Interviewer: What is the target?

Designer: An ATP-binding cassette domain-containing protein from Actinomycetes. The site is largely a set of strands, flanked by helices and loops.

Interviewer: Here is the target sequence: MSGRTTNPGATLHQLPRQLARARTTEVLELADLADRRHHKVRTLSGGMRRRLEIARALLHQPRVLFLDEPTTGLDPHARARIWHHLTQLRDRTGTTLYVTTHYLEEAEHCDRAAVIDHGRIVAVGTPADLKAQIGEDRIRLHTDNDTAAVAALRDLGLRPARTGDGLTLRVADSARTVPLVVAALADRQLALRALTVTPPSLDEVFFHHTGHGTNTGTGTGTDPLEPK

And the starting 91-residue minibinder: NENISEEEFEKFQPPEGSIDIIIGKGFKKLFKYLRKKVEEDPKISIKKLSKLIFVYLDYYAEKKGGKISIPPELLEDLTEEELEKIKKLVE

Co-folded model of the target and the binder:
């Protein structure tokens, strides 16, 4: 099923030329390089060349593709473009992708991740499974009297903390806990002005398993996580 | 150090058409070897590829002073030659 798109001399003769051209066009369009079909590779940015390399691998329609740090050395915009194309590849072709990266935030794009830190597998699962392993959601709430609300929440056996302009709780089962919080506040005639529930972030998953934070969470992307 | 559970190991084995990611460095030699395995056996199962990856990670953890315990039944369809090759890749 292999065709030649840029270099004649090694093409296996199993694939008609018309089919090879159609796949070349399709692959270039997937890589968002259709307007560069006739350009020399040396005129492309690093991100464009990386997309072209990935697109060329698609000409074989492989069952599996191994991508070793495919975004290393690229700026955040180029990294997002690569992941967009990898996701399109998976969706269009059904190809199984094995990817390595040292950027923890890139795990959000995967179906499953194995996180390695200091020579240990510290987490394995889907992004949702990894977040669920922390087992605690954050509830942030504001009331008309947060001091009284703290007392009410402690009577429920919860551990509210004052943070900035409101209260924060960490709870294992927010679906069960939110109604209890609402009812307890109402019983004490405390007005609930806002309530939000957030699941753990992947940075929090990493901290939970390793005991140290990452440089990639809220930063500018200048200090990516690099497990050694 | 915690060992990976059998349930976690089974979740590491991807279905066809997934994107699976390994967060870490130093896997270039492993991926080169796995590409060659696929070329030599185009029908190799994804499950076997995942087992080879996991064995590599186990040897990698052992080299770094960590500990991963692989249930022996997960090794049953790997040859001694494959296990020795993976061990050399960690070096």
């Amino acid at each position: 099923m292999s065709g030649r798109t840029t270099n004649p001399g090694a093409t296996l003769h199993q694939l008609p030329r018309q089919l090879a051209r159609a796949r070349t066009t399709e692959v270039l369009e997937l890589a968002d390089l259709a307007d560069r079909r006739h350009h020399k590779v040396r005129t492309l940015s690093g991100g464009m060349r990386r997309r072209l390399e990935i697109a060329r691998a698609l000409l074989h329609q492989p069952r599996v593709l191994f991508l070793d740090e495919p975004t290393t050395g690229l700026d955040p915009h180029a990294r997002a473009r690569i992941w967009h194309h990898l996701t399109q590849l998976r969706d269009r072709t059904g190809t199984t992708l094995y990817v390595t990266t040292h950027y923890l935030e890139e795990a959000e794009h995967c179906d499953r991740a194995a996180v390695i830190d200091h020579g240990r597998i510290v987490a394995v699962g889907t992004p949702a499974d990894l977040k669920a392993q922390i087992g605690e959601d954050r509830i942030r709430l504001h009331t008309d009297n947060d001091t009284a609300a703290v007392a009410a929440l402690r009577d429920l056996g919860l551990r509210p903390a004052r943070t900035g302009d409101g209260l924060t709780l960490r709870v294992a089962d927010s679906a069960r806990t939110v109604p209890l919080v609402v009812a307890a506040l109402a019983d004490r005639q405390l007005a609930l002005r806002a309530l939000t529930v957030t699941p753990p972030s992947l940075d929090e998953v990493f901290f939970h398993h390793t005991g140290h934070g990452t440089n990639t969470g809220t930063g500018t992307g200048t200090d990516p996580l690099e497990p050694k | 150090n915690e060992n990976i559970s059998e349930e976690e190991f089974e979740k590491f084995q991807p279905p066809e058409g997934s994107i699976d990611i390994i967060i870490g460095k130093g896997f270039k030699k492993l991926f080169k070897y796995l590409r060659k395995k696929v070329e030599e056996d185009p029908k190799i199962s994804i499950k076997k590829l995942s087992k080879l990856i996991f064995v590599y990670l186990d040897y990698y953890a052992e080299k770094k002073g960590g500990k991963i315990s692989i249930p022996p039944e997960l090794l049953e369809d790997l040859t001694e030659e494959e296990l020795e090759k993976i061990k050399k890749l960690v070096e």

How do they meet?

Designer: Binder residues 19 to 23 form a strand that pairs with target L97 to T101 on one side and R112 to I116 on the other, with helices packing around it. All structures and effects here are computed, not measured.

Interviewer: Would I to V at position 21, with G to L at 66, disrupt binding?

Designer: No, predicted binding improves greatly, and this design becomes the incumbent. In the binder's strand, V21 keeps the backbone bonds and the packing against target W83, A107 and C110, but loses contacts including V99 and T101. Binder L66, in a loop, only grazes target H118 and R120. Valine may fit more comfortably, though neither edit can take sole credit.

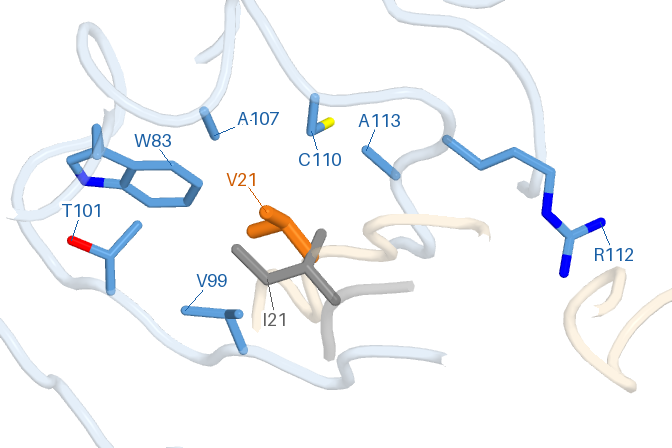
I to V at position 21 near target W83, A107 and C110, with the old side chain gray, the new one orange and target residues blue. The close-ups each come from a single predicted structure, whose polar contacts are dashed; only those that persist from model to model count as bonds in the text.

Interviewer: With I to E at position 23 and L to I at 66, is binding tightened or loosened?

Designer: Greatly loosened, by the prediction, so the incumbent stays. Binder I23 packs against target L104, V115 and F206, whereas the variant has no reliable pose. Burying a charge among those hydrophobic residues is the likely problem, though position 66 changes too.

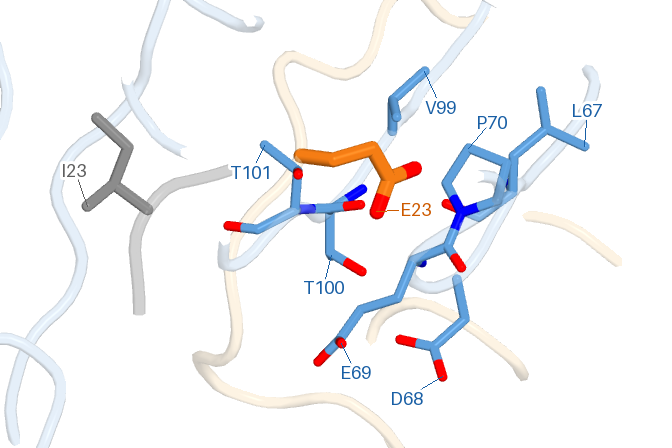
I to E at position 23, laid onto the earlier design's pose, near target D68, V99, T100 and T101.

Interviewer: Are E to Q at position 8 and L to I at 57 worth making?

Designer: Probably, yes. A gain is predicted, and both carry forward. In the binder's first helix, Q8 rests on target V124, where glutamate has no stable contact. In its third helix, I57 keeps target I116 and I121 but loses G119. A neutral side chain may suit valine's surface better, but the edits' contributions cannot be separated.

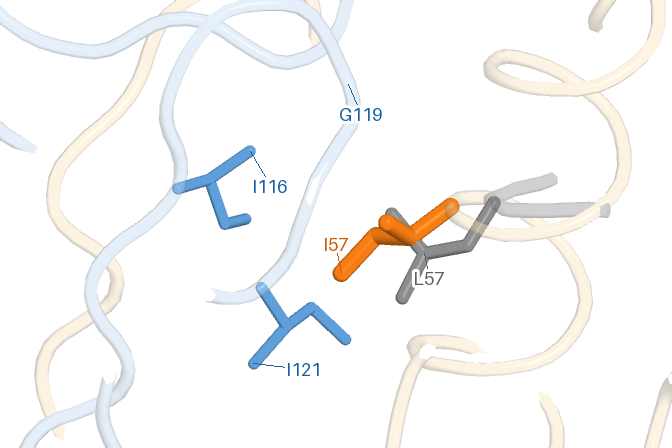
L to I at position 57, beside target I116, G119 and I121.

Interviewer: Would L to V at position 34, with S to P at 45, disrupt binding?

Designer: Yes, severely in the model, so both are dropped. Binder V34, in the second helix, still touches target F66, and loop position 45 still only brushes target R63. However, binder V38 loses target F66, and binder I46 loses its backbone bond to target Y98. Either edit might shift these helices.

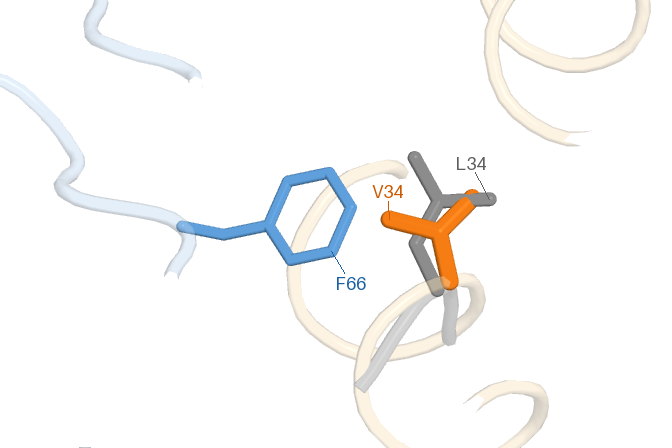
L to V at position 34, beside target F66.

Interviewer: Do P to R at position 14 and E to R at 16 tighten or loosen binding?

Designer: They are predicted to loosen it sharply, and the incumbent stands. In this binder loop, P14 lies against target R112, while E16 forms a salt bridge with target R63 and a hydrogen bond with T96. The variant has no dependable pose, plausibly because the new arginines face the target's own.

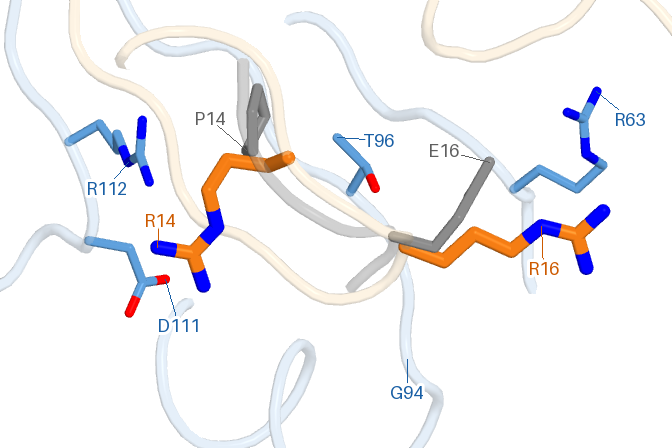
P to R at position 14 and E to R at 16, near target R63, T96 and R112.

Interviewer: Is K to E at position 64 worth it?

Designer: Not for binding; no change is expected, and it isn't kept. Lysine, in the binder's third helix, skims target H118 and K228, and glutamate skims only H118. Charge probably matters little so far out.

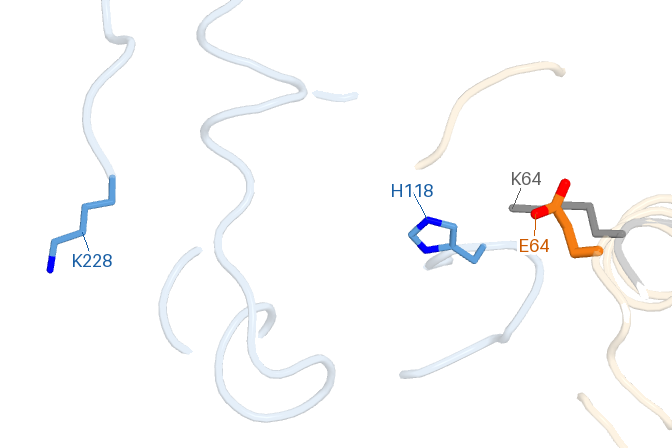
K to E at position 64, near target H118 and K228.

Interviewer: Would G to H at position 17, with Y to E at 60, disrupt binding?

Designer: Yes, predicted binding falls, so neither stays. Binder H17 keeps the loop's backbone bond to target T96 and gains contact with G94, but loses the bond to R90. Binder E60 gives up tyrosine's packing against target P227. Losing either glycine's flexibility or the aromatic ring could be responsible.

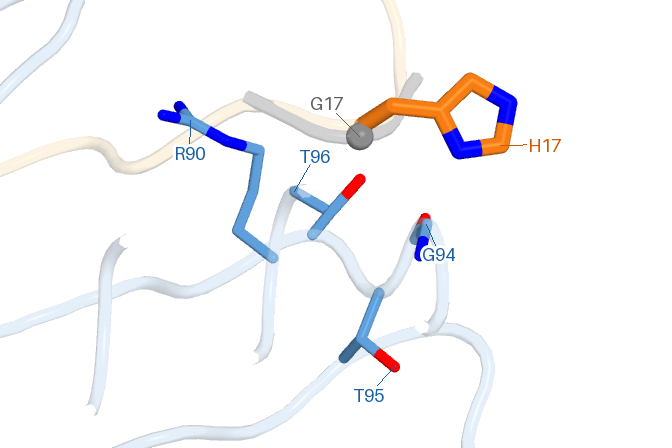
G to H at position 17, near target R90, G94 and T96.

Interviewer: With D to A at position 20, is binding tightened or loosened?

Designer: Tightened, the model suggests, making this the incumbent. Both residues bond through the backbone to target L97 and V99 and pack against Y98. Alanine probably spares the strand the cost of burying a charge. Binder K11, P14 and P15 also gain packing, although binder G17 loses its bond to target R90.

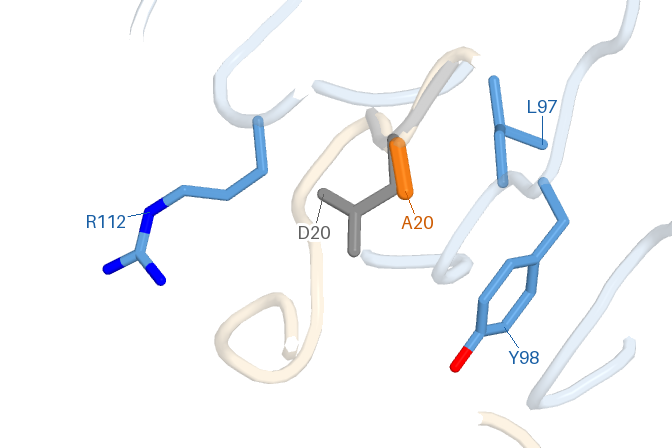
D to A at position 20, beside target L97, Y98 and R112.

Interviewer: What about E to I at position 2 and N to E at 3? Worth it?

Designer: No benefit is expected, so the incumbent holds. At the binder's N-terminus, I2 gains packing against target R120, while E3 loses asparagine's hydrogen bonds to the backbone of target G119 and I121. These may cancel, or both may matter little.

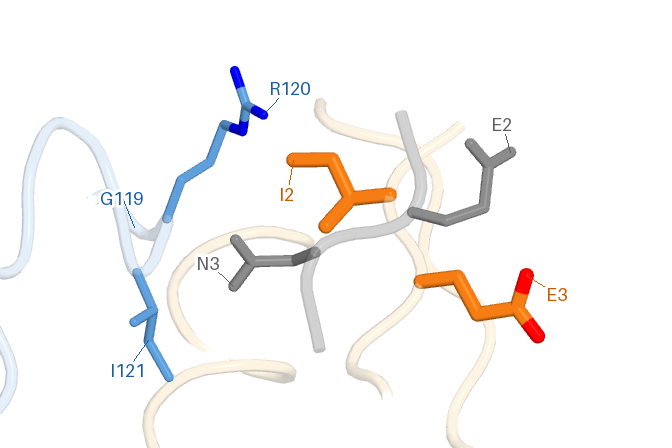
E to I at position 2 and N to E at 3, near target G119, R120 and I121.

Interviewer: Would I to V at position 46 disrupt binding?

Designer: No, predicted binding looks undisturbed, and the incumbent remains. In the binder's third helix, valine keeps the packing against target T96 and the backbone bond to Y98, but no longer packs against Y98. The extra methyl group seems dispensable.

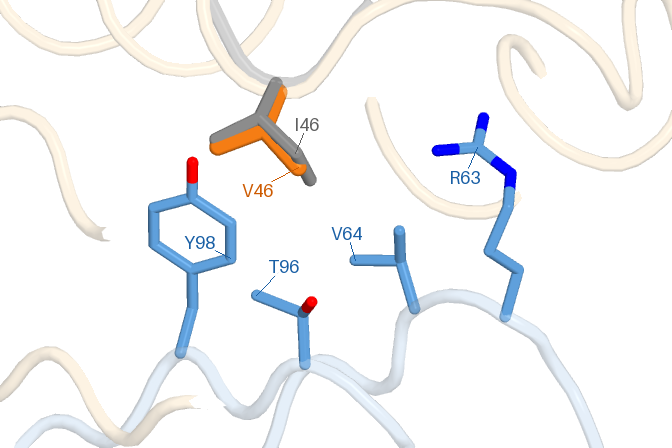
I to V at position 46, near target T96 and Y98.

Interviewer: With Q to L at position 13 and K to E at 64, is binding tightened or loosened?

Designer: Seemingly neither, in the model, and neither is kept. Binder L13 loses the loop's backbone bond to target R112, which therefore looks expendable. Binder E64 hardly reaches target H118 and G119.

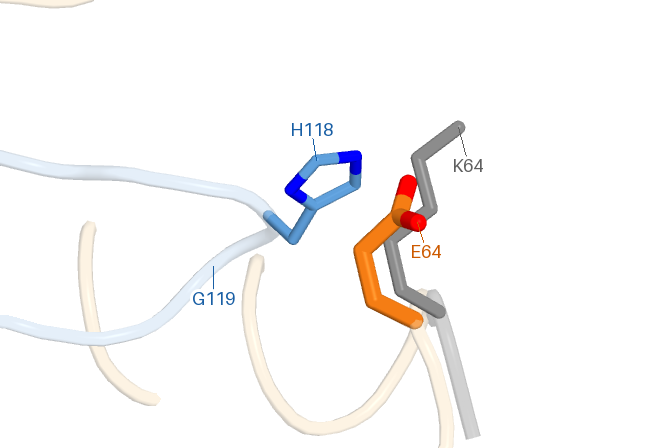
K to E at position 64, near target H118 and G119.

Interviewer: Is K to E at position 64 worthwhile alongside K to N at 88?

Designer: No change in binding is expected, so the incumbent stays. Binder E64 now packs against target H118, while position 88, in the binder's fourth helix, has no lasting target contact with either residue.

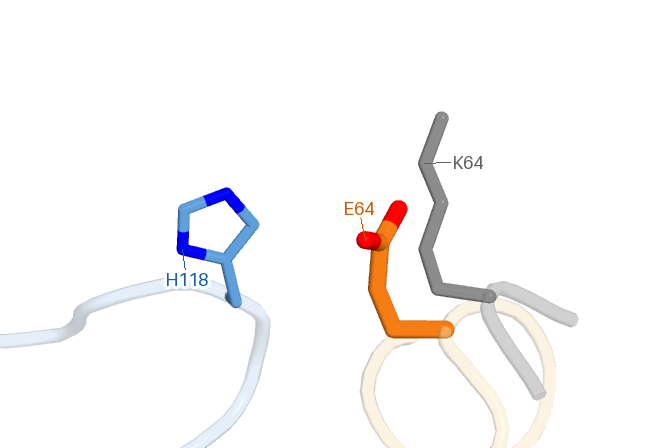
K to E at position 64, beside target H118.

Interviewer: Would K to E at position 64 alone disrupt the present incumbent's binding?

Designer: No, the prediction is about level, and lysine stays. Glutamate again meets target H118, where lysine has no stable contact, but a new contact need not bring a gain.

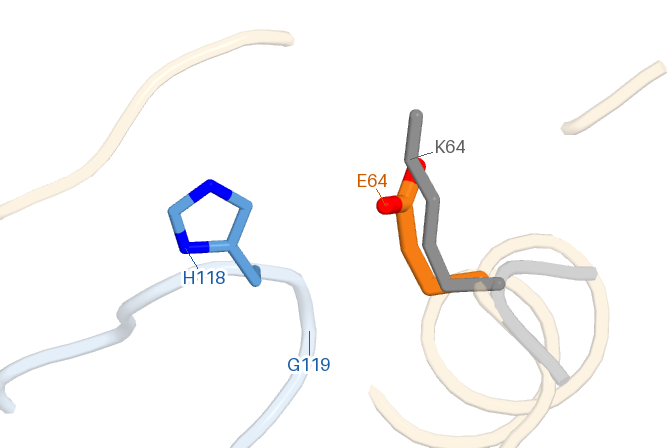
K to E at position 64, with target H118 and G119.

Interviewer: Do V to A at position 21 and L to Y at 34 tighten or loosen binding?

Designer: Modelled binding is much looser, so both are discarded. Binder A21 keeps its backbone bonds and target C110, and gains A113, but loses W83. Binder Y34 still meets target F66. Alanine may underfill its pocket, or tyrosine may crowd its neighbours.

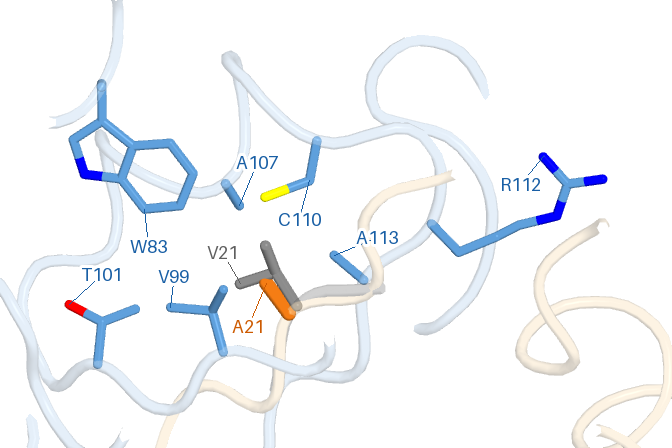
V to A at position 21, near target W83, C110 and A113.

Interviewer: Is S to T at position 50 worth it?

Designer: Not for binding; no change is predicted, and serine stays. From the binder's third helix, both residues hydrogen-bond to target Y98, so either small hydroxyl side chain seems to serve.

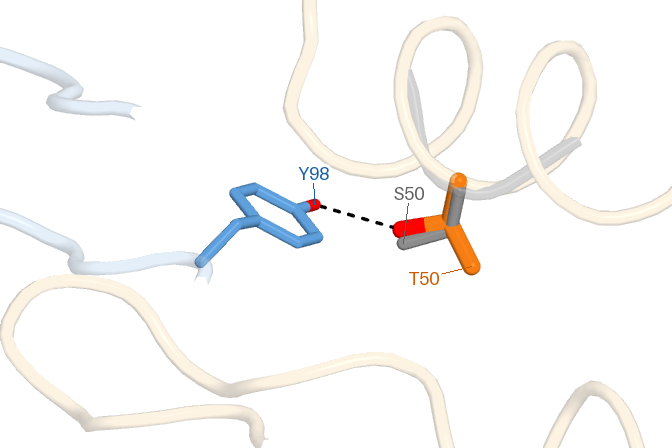
S to T at position 50, beside target Y98.

Interviewer: Which design comes out best?

Designer: The one carrying Q8, A20, V21, I57 and L66. It has a confidently modelled interface and is predicted to bind far better than the start.

Its sequence is: NENISEEQFEKFQPPEGSIAVIIGKGFKKLFKYLRKKVEEDPKISIKKLSKLIFVYIDYYAEKKGLKISIPPELLEDLTEEELEKIKKLVE

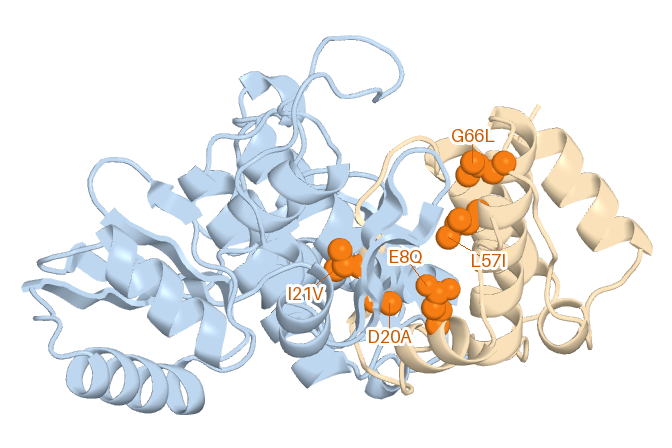
The final complex, with the target pale blue, the binder pale orange and side chains that differ from the start as orange spheres.

Interviewer: So what does this target want from a binder?

Designer: The predictions favor an uncharged strand, backbone-paired on both sides. That means binder I19 and V21 against target W83, a small neutral residue at 20, and hydrophobic I23 against target L104 and V115.

Around it, they favor binder F31 and L34 on target F66, a hydroxyl at 50 for target Y98, isoleucine at 57 for target I116, and acidic E16 facing target R63. Binder positions 13, 46, 64 and 88 tolerate the edits tried.

Avoid charges in the strand and arginines facing target R63 and R112. Be wary of shrinking binder V21, resizing L34, or replacing G17, S45 or Y60, though those warnings all come from paired edits.